Engineer: The target is a DUF4760 domain-containing protein from Microcystis: MKKAIREALRANIRTELTQIEGEVRRVVEDSILREMNTVIPAKTQIRFDLRIICNFWEKIYILLDNNLADKSILSEAFRDLYQQKYYQVCTKFLVYLSSREGEPNTAMSTHLNNLRNNETWQ

The starting design is a 90-residue minibinder: SMSPFEQALALFIDLSNELLNNPELIESPDPALQAKGLSIFNSMVDTAKRLIKLAKDPKIKKHLKKILKHTKKARKDFKIDVAVIKAEQN

The predicted pose of the binder on its target:
């Protein structure tokens, strides 16, 4: 009797934590969209610049992943710049594009996430 | 450079992930782990209330109120589970 009650309570707790995770994701996404919609619609040139920035970093990933460039040179020049600043910029922009244009770029998102990993730059 | 809202949201996410990634905080009969689990739930409730107060967007407030409701329900069930465990030990 008490064992079954405890199992039900634990299942309920896990269900509630899963619901929380879903609602947090919505809060994060809506917060990003609100921020980006305030800036981007007012300045179309910023949208084009952000596309160019994301494309640049995806090309850096392709060079690293395919051993097409010297990793120590790219890491020294670009790793901290990406990990400290541009990862967040690119991530926020990709959420904006997915919401506004309905065209998720899964490959670019995957590549830009992989570029966050220190192993990619080794 | 994180806003107070962003800082509170990051804290809430860290606390929630700690419970999700460490099931012993919810399930252990060890009083020390039970106290840590309860402390995390209490911090999540307090942080959710702070997030609601900081949020300006009605849509975001609505989701945060759901978060608070779910957190309080989970904490309530946790407290009941701890009480049942304690009764079984006696």
């Amino acid at each position: 009797m008490k064992k079954a009650i405890r199992e039900a309570l634990r299942a309920n707790i896990r269900t509630e934590l899963t619901q929380i995770e879903g609602e947090v994701r919505r809060v994060v996404e809506d917060s990003i969209l609100r921020e980006m919609n305030t800036v981007i619609p007012a300045k179309t040139q910023i949208r084009f610049d952000l596309r160019i920035i994301c494309n640049f970093w995806e090309k850096i990933y392709i060079l690293l992943d395919n051993n097409l460039a010297d990793k120590s040179i790219l890491s020294e020049a670009f790793r901290d710049l990406y990990q400290q600043k541009y990862y967040q910029v690119c991530t926020k922009f990709l959420v904006y594009l997915s919401s506004r244009e309905g065209e998720p770029n899964t490959a670019m998102s995957t590549h830009l996430n992989n570029l966050r990993n220190n192993e990619t730059w080794q | 450079s994180m806003s107070p809202f962003e800082q509170a949201l990051a804290l809430f996410i860290d606390l929630s992930n700690e419970l999700l990634n460490n099931p012993e905080l919810i399930e252990s009969p060890d009083p020390a782990l039970q106290a840590k689990g309860l402390s995390i739930f209490n911090s999540m409730v307090d942080t959710a209330k702070r997030l609601i107060k900081l949020a300006k967007d009605p849509k975001i407030k609505k989701h945060l109120k759901k978060i608070l409701k779910h957190t309080k329900k989970a904490r309530k069930d946790f407290k009941i589970d701890v009480a049942v465990i304690k009764a079984e030990q006696n």

Where do they meet?

Analyst: The binder's fourth helix runs along a helical stretch of the target, helped by its first two helices. Hydrophobic target residues, including L9, I13, L17, I20, V24 and V27, lie among charged ones such as R6, R10, E16, E23, D30 and R34. All structures and effects here are computed predictions, with no experiment behind them.

Engineer: Taking the start as the reference, what does A74L do? The binder's A74, in helix 4, rests against target E16.

Analyst: It brings a large predicted loss, with no reliable placement of the binder. Leucine probably needs more room than this spot offers.

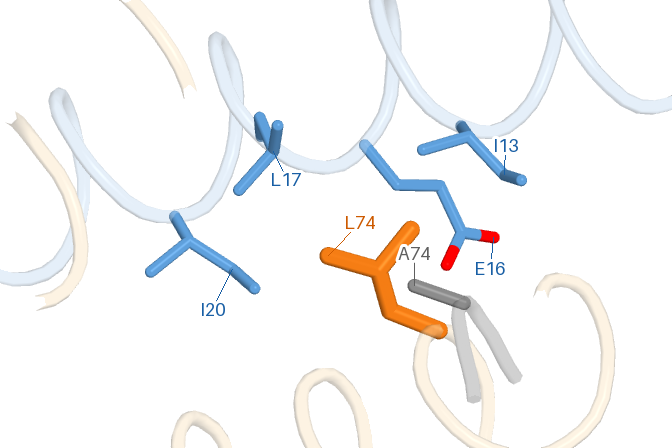
A74L near target I13, E16, L17 and I20, with the old side chain gray, the new one orange and the target's residues blue. These views use one predicted model apiece and draw its polar contacts as dashes; only those that persist from model to model count as bonds in the text.

Engineer: What about L9Y with K73N? Binder L9, in helix 1, touches target V27, and K73 forms a salt bridge with target E16.

Analyst: The calculation strongly disfavors the pair and finds no dependable complex. Tyrosine's bulk or the missing positive charge could be responsible.

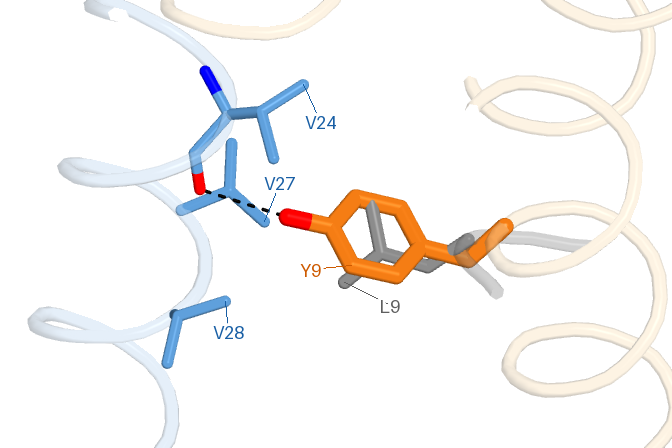
L9Y beside target V24, V27 and V28.

Engineer: And T71Y, where the helix 4 threonine only grazes target I20?

Analyst: This is a much poorer predicted binder, with an uncertain binding mode. Light contact evidently need not mean space for an aromatic ring.

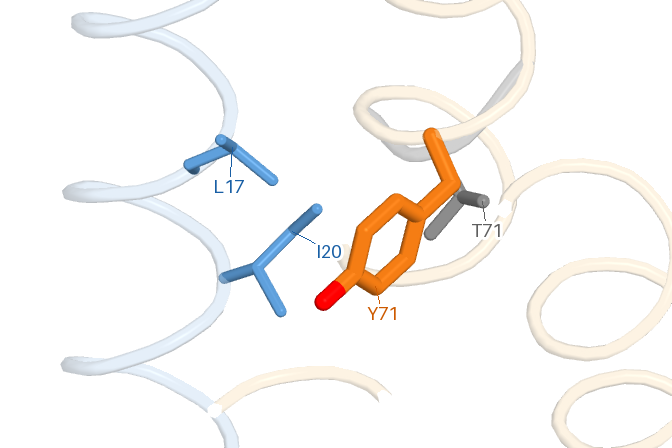
T71Y near target L17 and I20.

Engineer: Consider I13L with K66R. Binder I13 meets target V24, while K66 lies against target E23, near the like-charged R26.

Analyst: Predicted affinity is lower. R66 makes a salt bridge with E23, and L13 contacts target Y96 and R100 instead of V24. The altered packing may outweigh the bridge, but the effects cannot be separated.

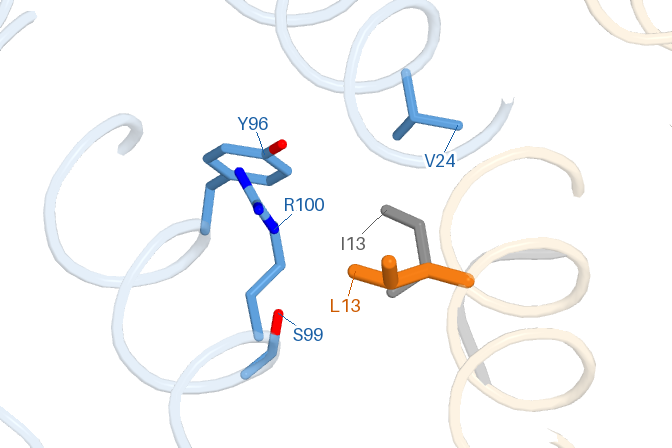
I13L with target V24, Y96, S99 and R100.

Engineer: Binder I67 sits against target E23 and V24. How does I67R fare?

Analyst: It is computed to be very unfavorable, and no trustworthy arrangement emerges. Although E23 is acidic, a long, charged side chain likely fits badly beside V24.

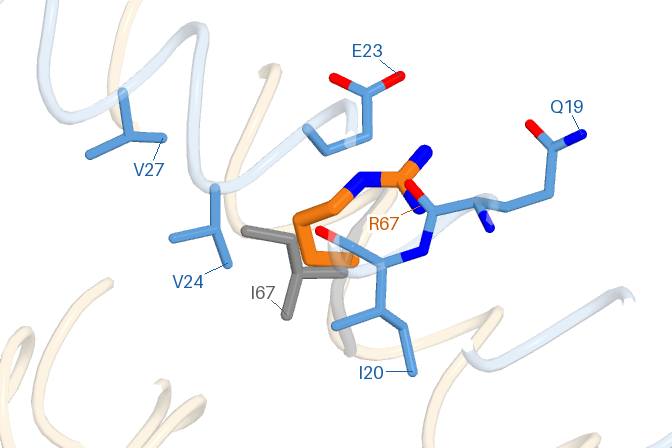
I67R among target Q19, I20, E23, V24 and V27.

Engineer: And I67V at the same spot?

Analyst: Predicted affinity is about unchanged. Valine keeps E23 but no longer reaches V24, and binder H63 loses target V27. A smaller hydrophobic residue seems acceptable here.

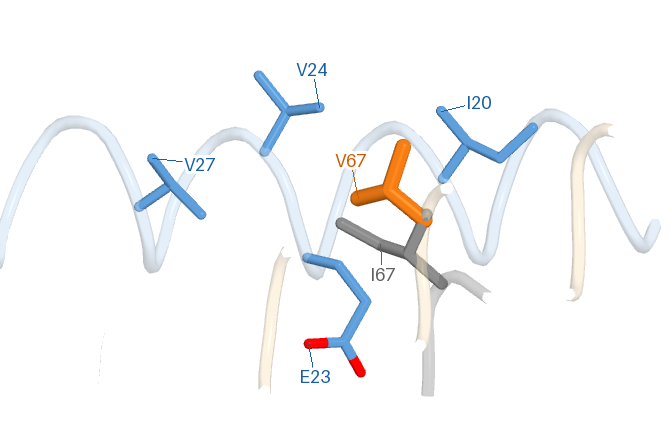
I67V with target I20, E23, V24 and V27.

Engineer: Binder E88, at the end of helix 4, touches target K2 and forms a salt bridge with R6. What does E88R do?

Analyst: The predicted loss is large, and the binder's position becomes uncertain. Reversing the charge probably turns attraction to this basic patch into repulsion.

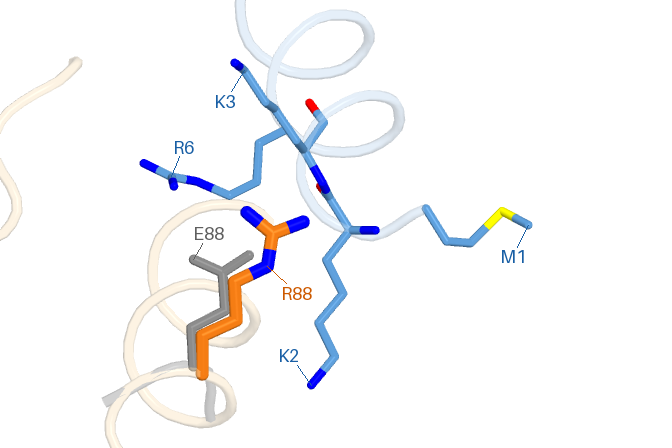
E88R near target M1, K2, K3 and R6.

Engineer: What about S16L with V45I? Binder S16 brushes target I20, and V45, in helix 3, has no consistent target contact.

Analyst: The design is computed to be neutral. L16 reaches target I20 and E21, while I45 stays off the interface. The extra contact brings no evident benefit in this pairing.

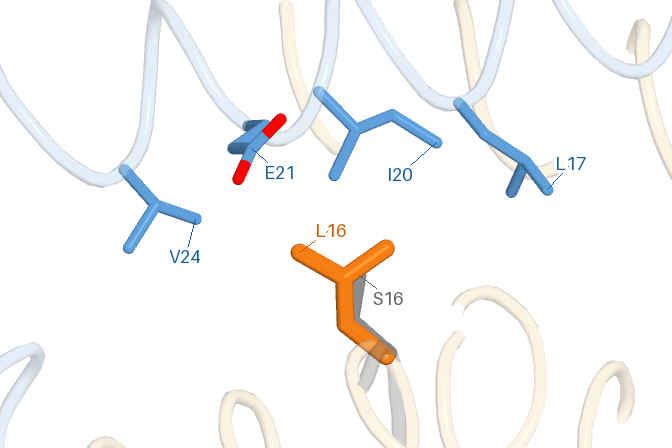
S16L with target L17, I20, E21 and V24.

Engineer: Take D57W with I60H. The binder's loop residue D57 lies against target R34, and I60, in helix 4, against D30 and S31.

Analyst: The pair gives a predicted gain and becomes the reference. W57 rests on R34, while H60 keeps isoleucine's partners, adds target V27 and hydrogen-bonds to D30. Binder L9 loses its contact with V27. Both an aromatic face against arginine and a polar partner for aspartate could help.

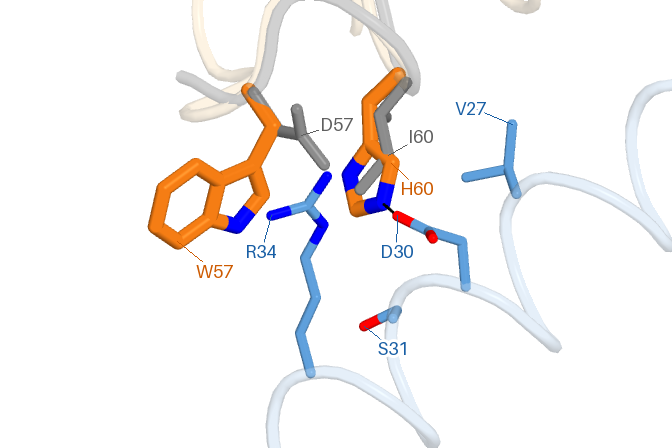
I60H and D57W with target V27, D30, S31 and R34.

Engineer: What if W57K replaces that tryptophan against target R34?

Analyst: Predicted affinity is far lower. Lysine puts a positive charge near R34 and gives up the packing, and both probably hurt.

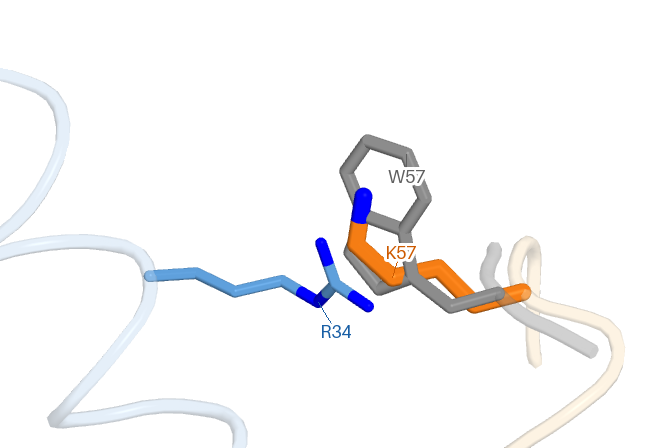
W57K beside target R34.

Engineer: How about H60I with D81L? Binder H60 has its hydrogen bond to target D30, and D81 touches target L9 and forms salt bridges with R6 and R10.

Analyst: The combination is disfavored by the calculation. I60 loses the hydrogen bond and target V27, while L81 lies against R6 and L9 without the bridges. This design alone cannot say which mutation is costly.

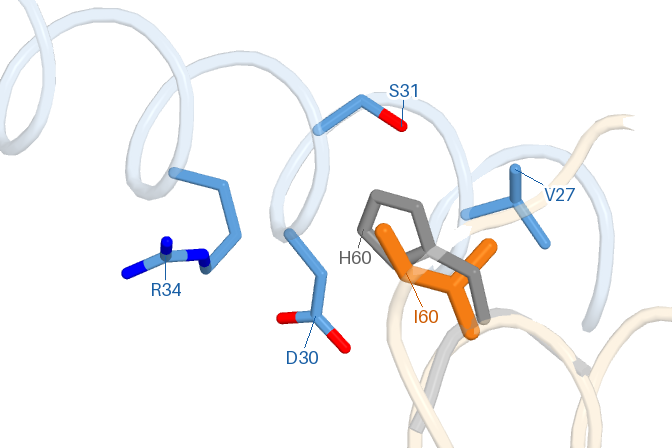
H60I with target V27, D30, S31 and R34.

Engineer: And I13D with H63W? Binder I13 now touches target V24 and Y96, while H63 hydrogen-bonds to target E23 and contacts R26 and V27.

Analyst: The prediction hardly moves. D13 retains V24, and W63 keeps R26 and V27, trading the hydrogen bond for contact with D30. Binder K59 and H60 each give up some packing, so gains and losses may cancel.

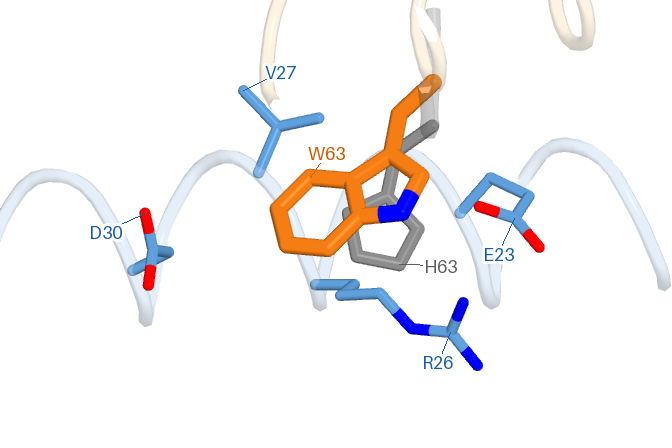
H63W with target E23, R26, V27 and D30.

Engineer: What does D81L do alone, removing the salt bridges to target R6 and R10?

Analyst: It makes a better predicted binder, which becomes the reference. L81 nestles against target L9, R6 and R10. Leucine likely suits L9 and the arginines' hydrocarbon stems better than aspartate does. This also points to H60I as the costly mutation in the earlier pair.

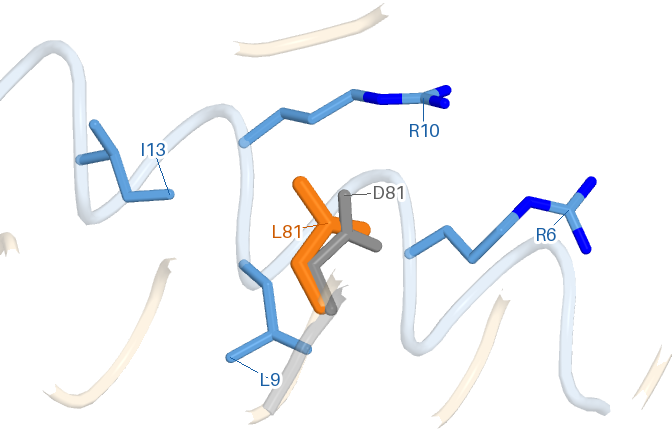
D81L among target R6, L9, R10 and I13.

Engineer: Binder D77, a turn away, touches target L9 and I13. What about D77H?

Analyst: There is no clear predicted change. H77 keeps I13 and exchanges L9 for N12, while binder L81 loses target R10 and binder V84 loses R6. The contacts seem to shift without improving the fit.

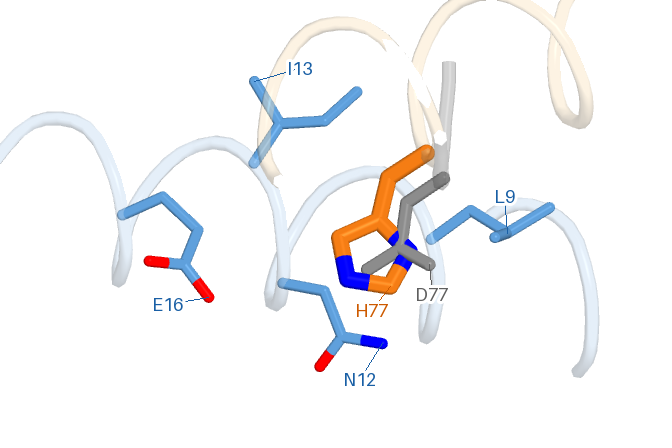
D77H with target L9, N12, I13 and E16.

Engineer: Consider L9I with S16L. Binder L9 now just skims target V27 and V28, as S16 does I20.

Analyst: The result is a predicted loss. I9 lightly touches target V24 and V28, and L16 meets L17, I20 and E21. The contacts do not explain the drop.

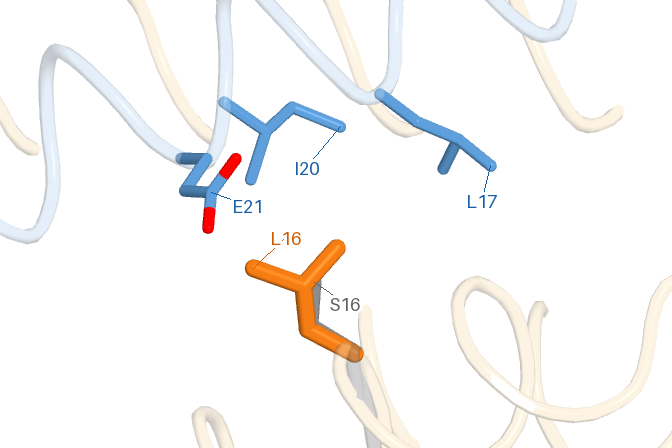
S16L beside target L17, I20 and E21.

Engineer: And H60I with D77F? Binder H60 contacts target V27, D30 and S31, and D77 contacts L9 and I13.

Analyst: These are computed to be strongly unfavorable together. F77 spreads over target L9, N12, I13 and E16, but I60 keeps only D30, without the hydrogen bond. Binder L81 and V84 also lose arginine contacts. Removing histidine probably hurts again, and phenylalanine may add to that.

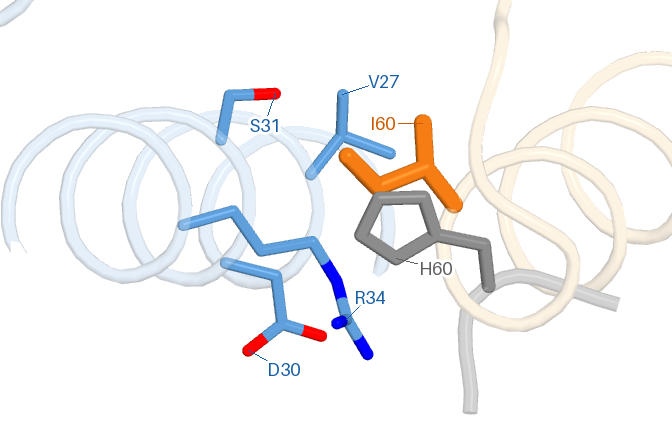
H60I near target V27, D30, S31 and R34.

Engineer: What about F5P with I67M? Binder F5, in helix 1, leans on target V27, and I67 on E23 and V24.

Analyst: Predicted affinity falls sharply. M67 keeps both partners, whereas P5 has no stable target contact, and binder L81 and V84 lose R10 and R6, respectively. Losing the ring against V27 is a plausible cause, though methionine cannot be cleared.

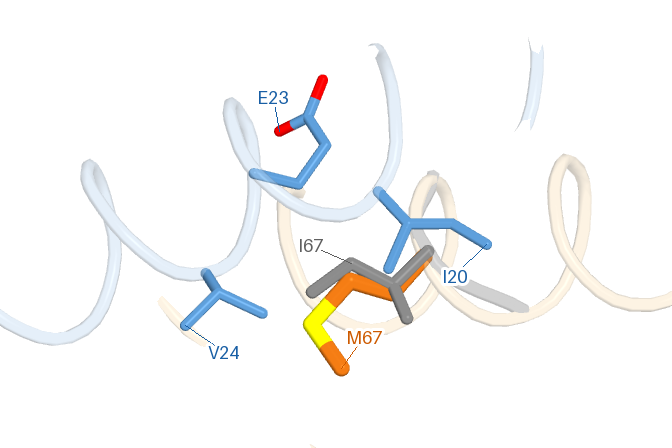
I67M with target I20, E23 and V24.

Engineer: Binder I26, in helix 2, touches target I13. What does I26M do?

Analyst: The calculation shows little preference. M26 keeps I13 and adds contact and a backbone hydrogen bond with target R10, while binder E27 loses its own backbone bond to R10. That looks like an even exchange.

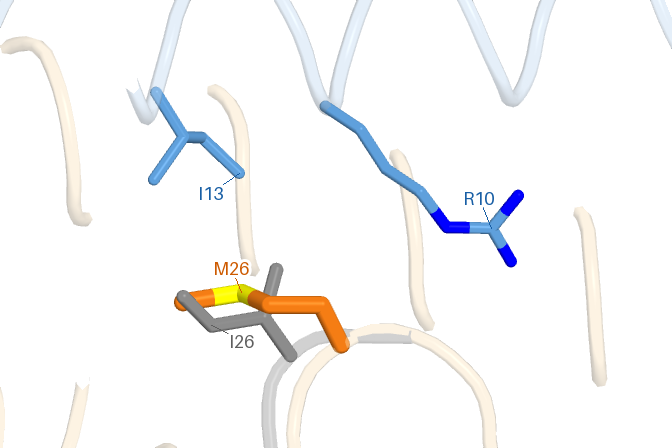
I26M with target R10 and I13.

Engineer: Which design is best overall?

Analyst: The one carrying D57W, I60H and D81L, a far better predicted binder than the start, with a confidently modelled interface: SMSPFEQALALFIDLSNELLNNPELIESPDPALQAKGLSIFNSMVDTAKRLIKLAKWPKHKKHLKKILKHTKKARKDFKILVAVIKAEQN

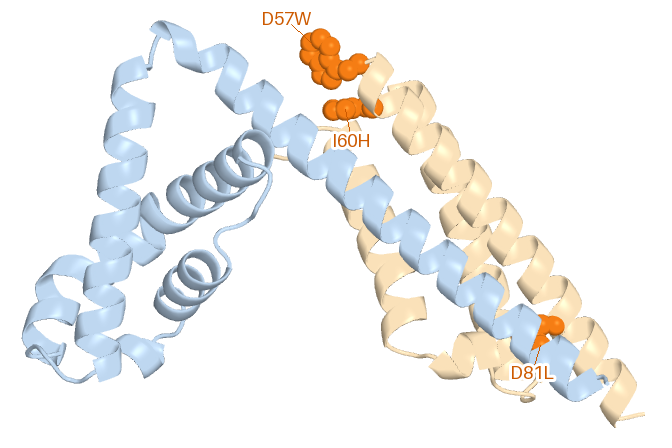
The whole final complex, with the target pale blue, the binder pale orange and side chains that differ from the start as orange spheres.

Engineer: So what does this target want from a binder?

Analyst: The predictions favor tryptophan at binder position 57 against target R34, histidine at 60 hydrogen-bonding to target D30, and leucine at 81 among target R6, L9 and R10. They also favor keeping the binder's acidic E88 near target K2 and R6, a modest hydrophobic residue at 67, and probably F5 against target V27. Binder F12, L19, L20 and I26 cover the target's hydrophobic stripe, and E27, K59 and K73 supply salt bridges, though their individual importance is unestablished.

The calculation disfavors positive charge at binder positions 57, 67 and 88, and bulky replacements for the binder's small A74 and T71. Extra contacts, as at binder positions 16 and 77, do not by themselves bring a predicted gain.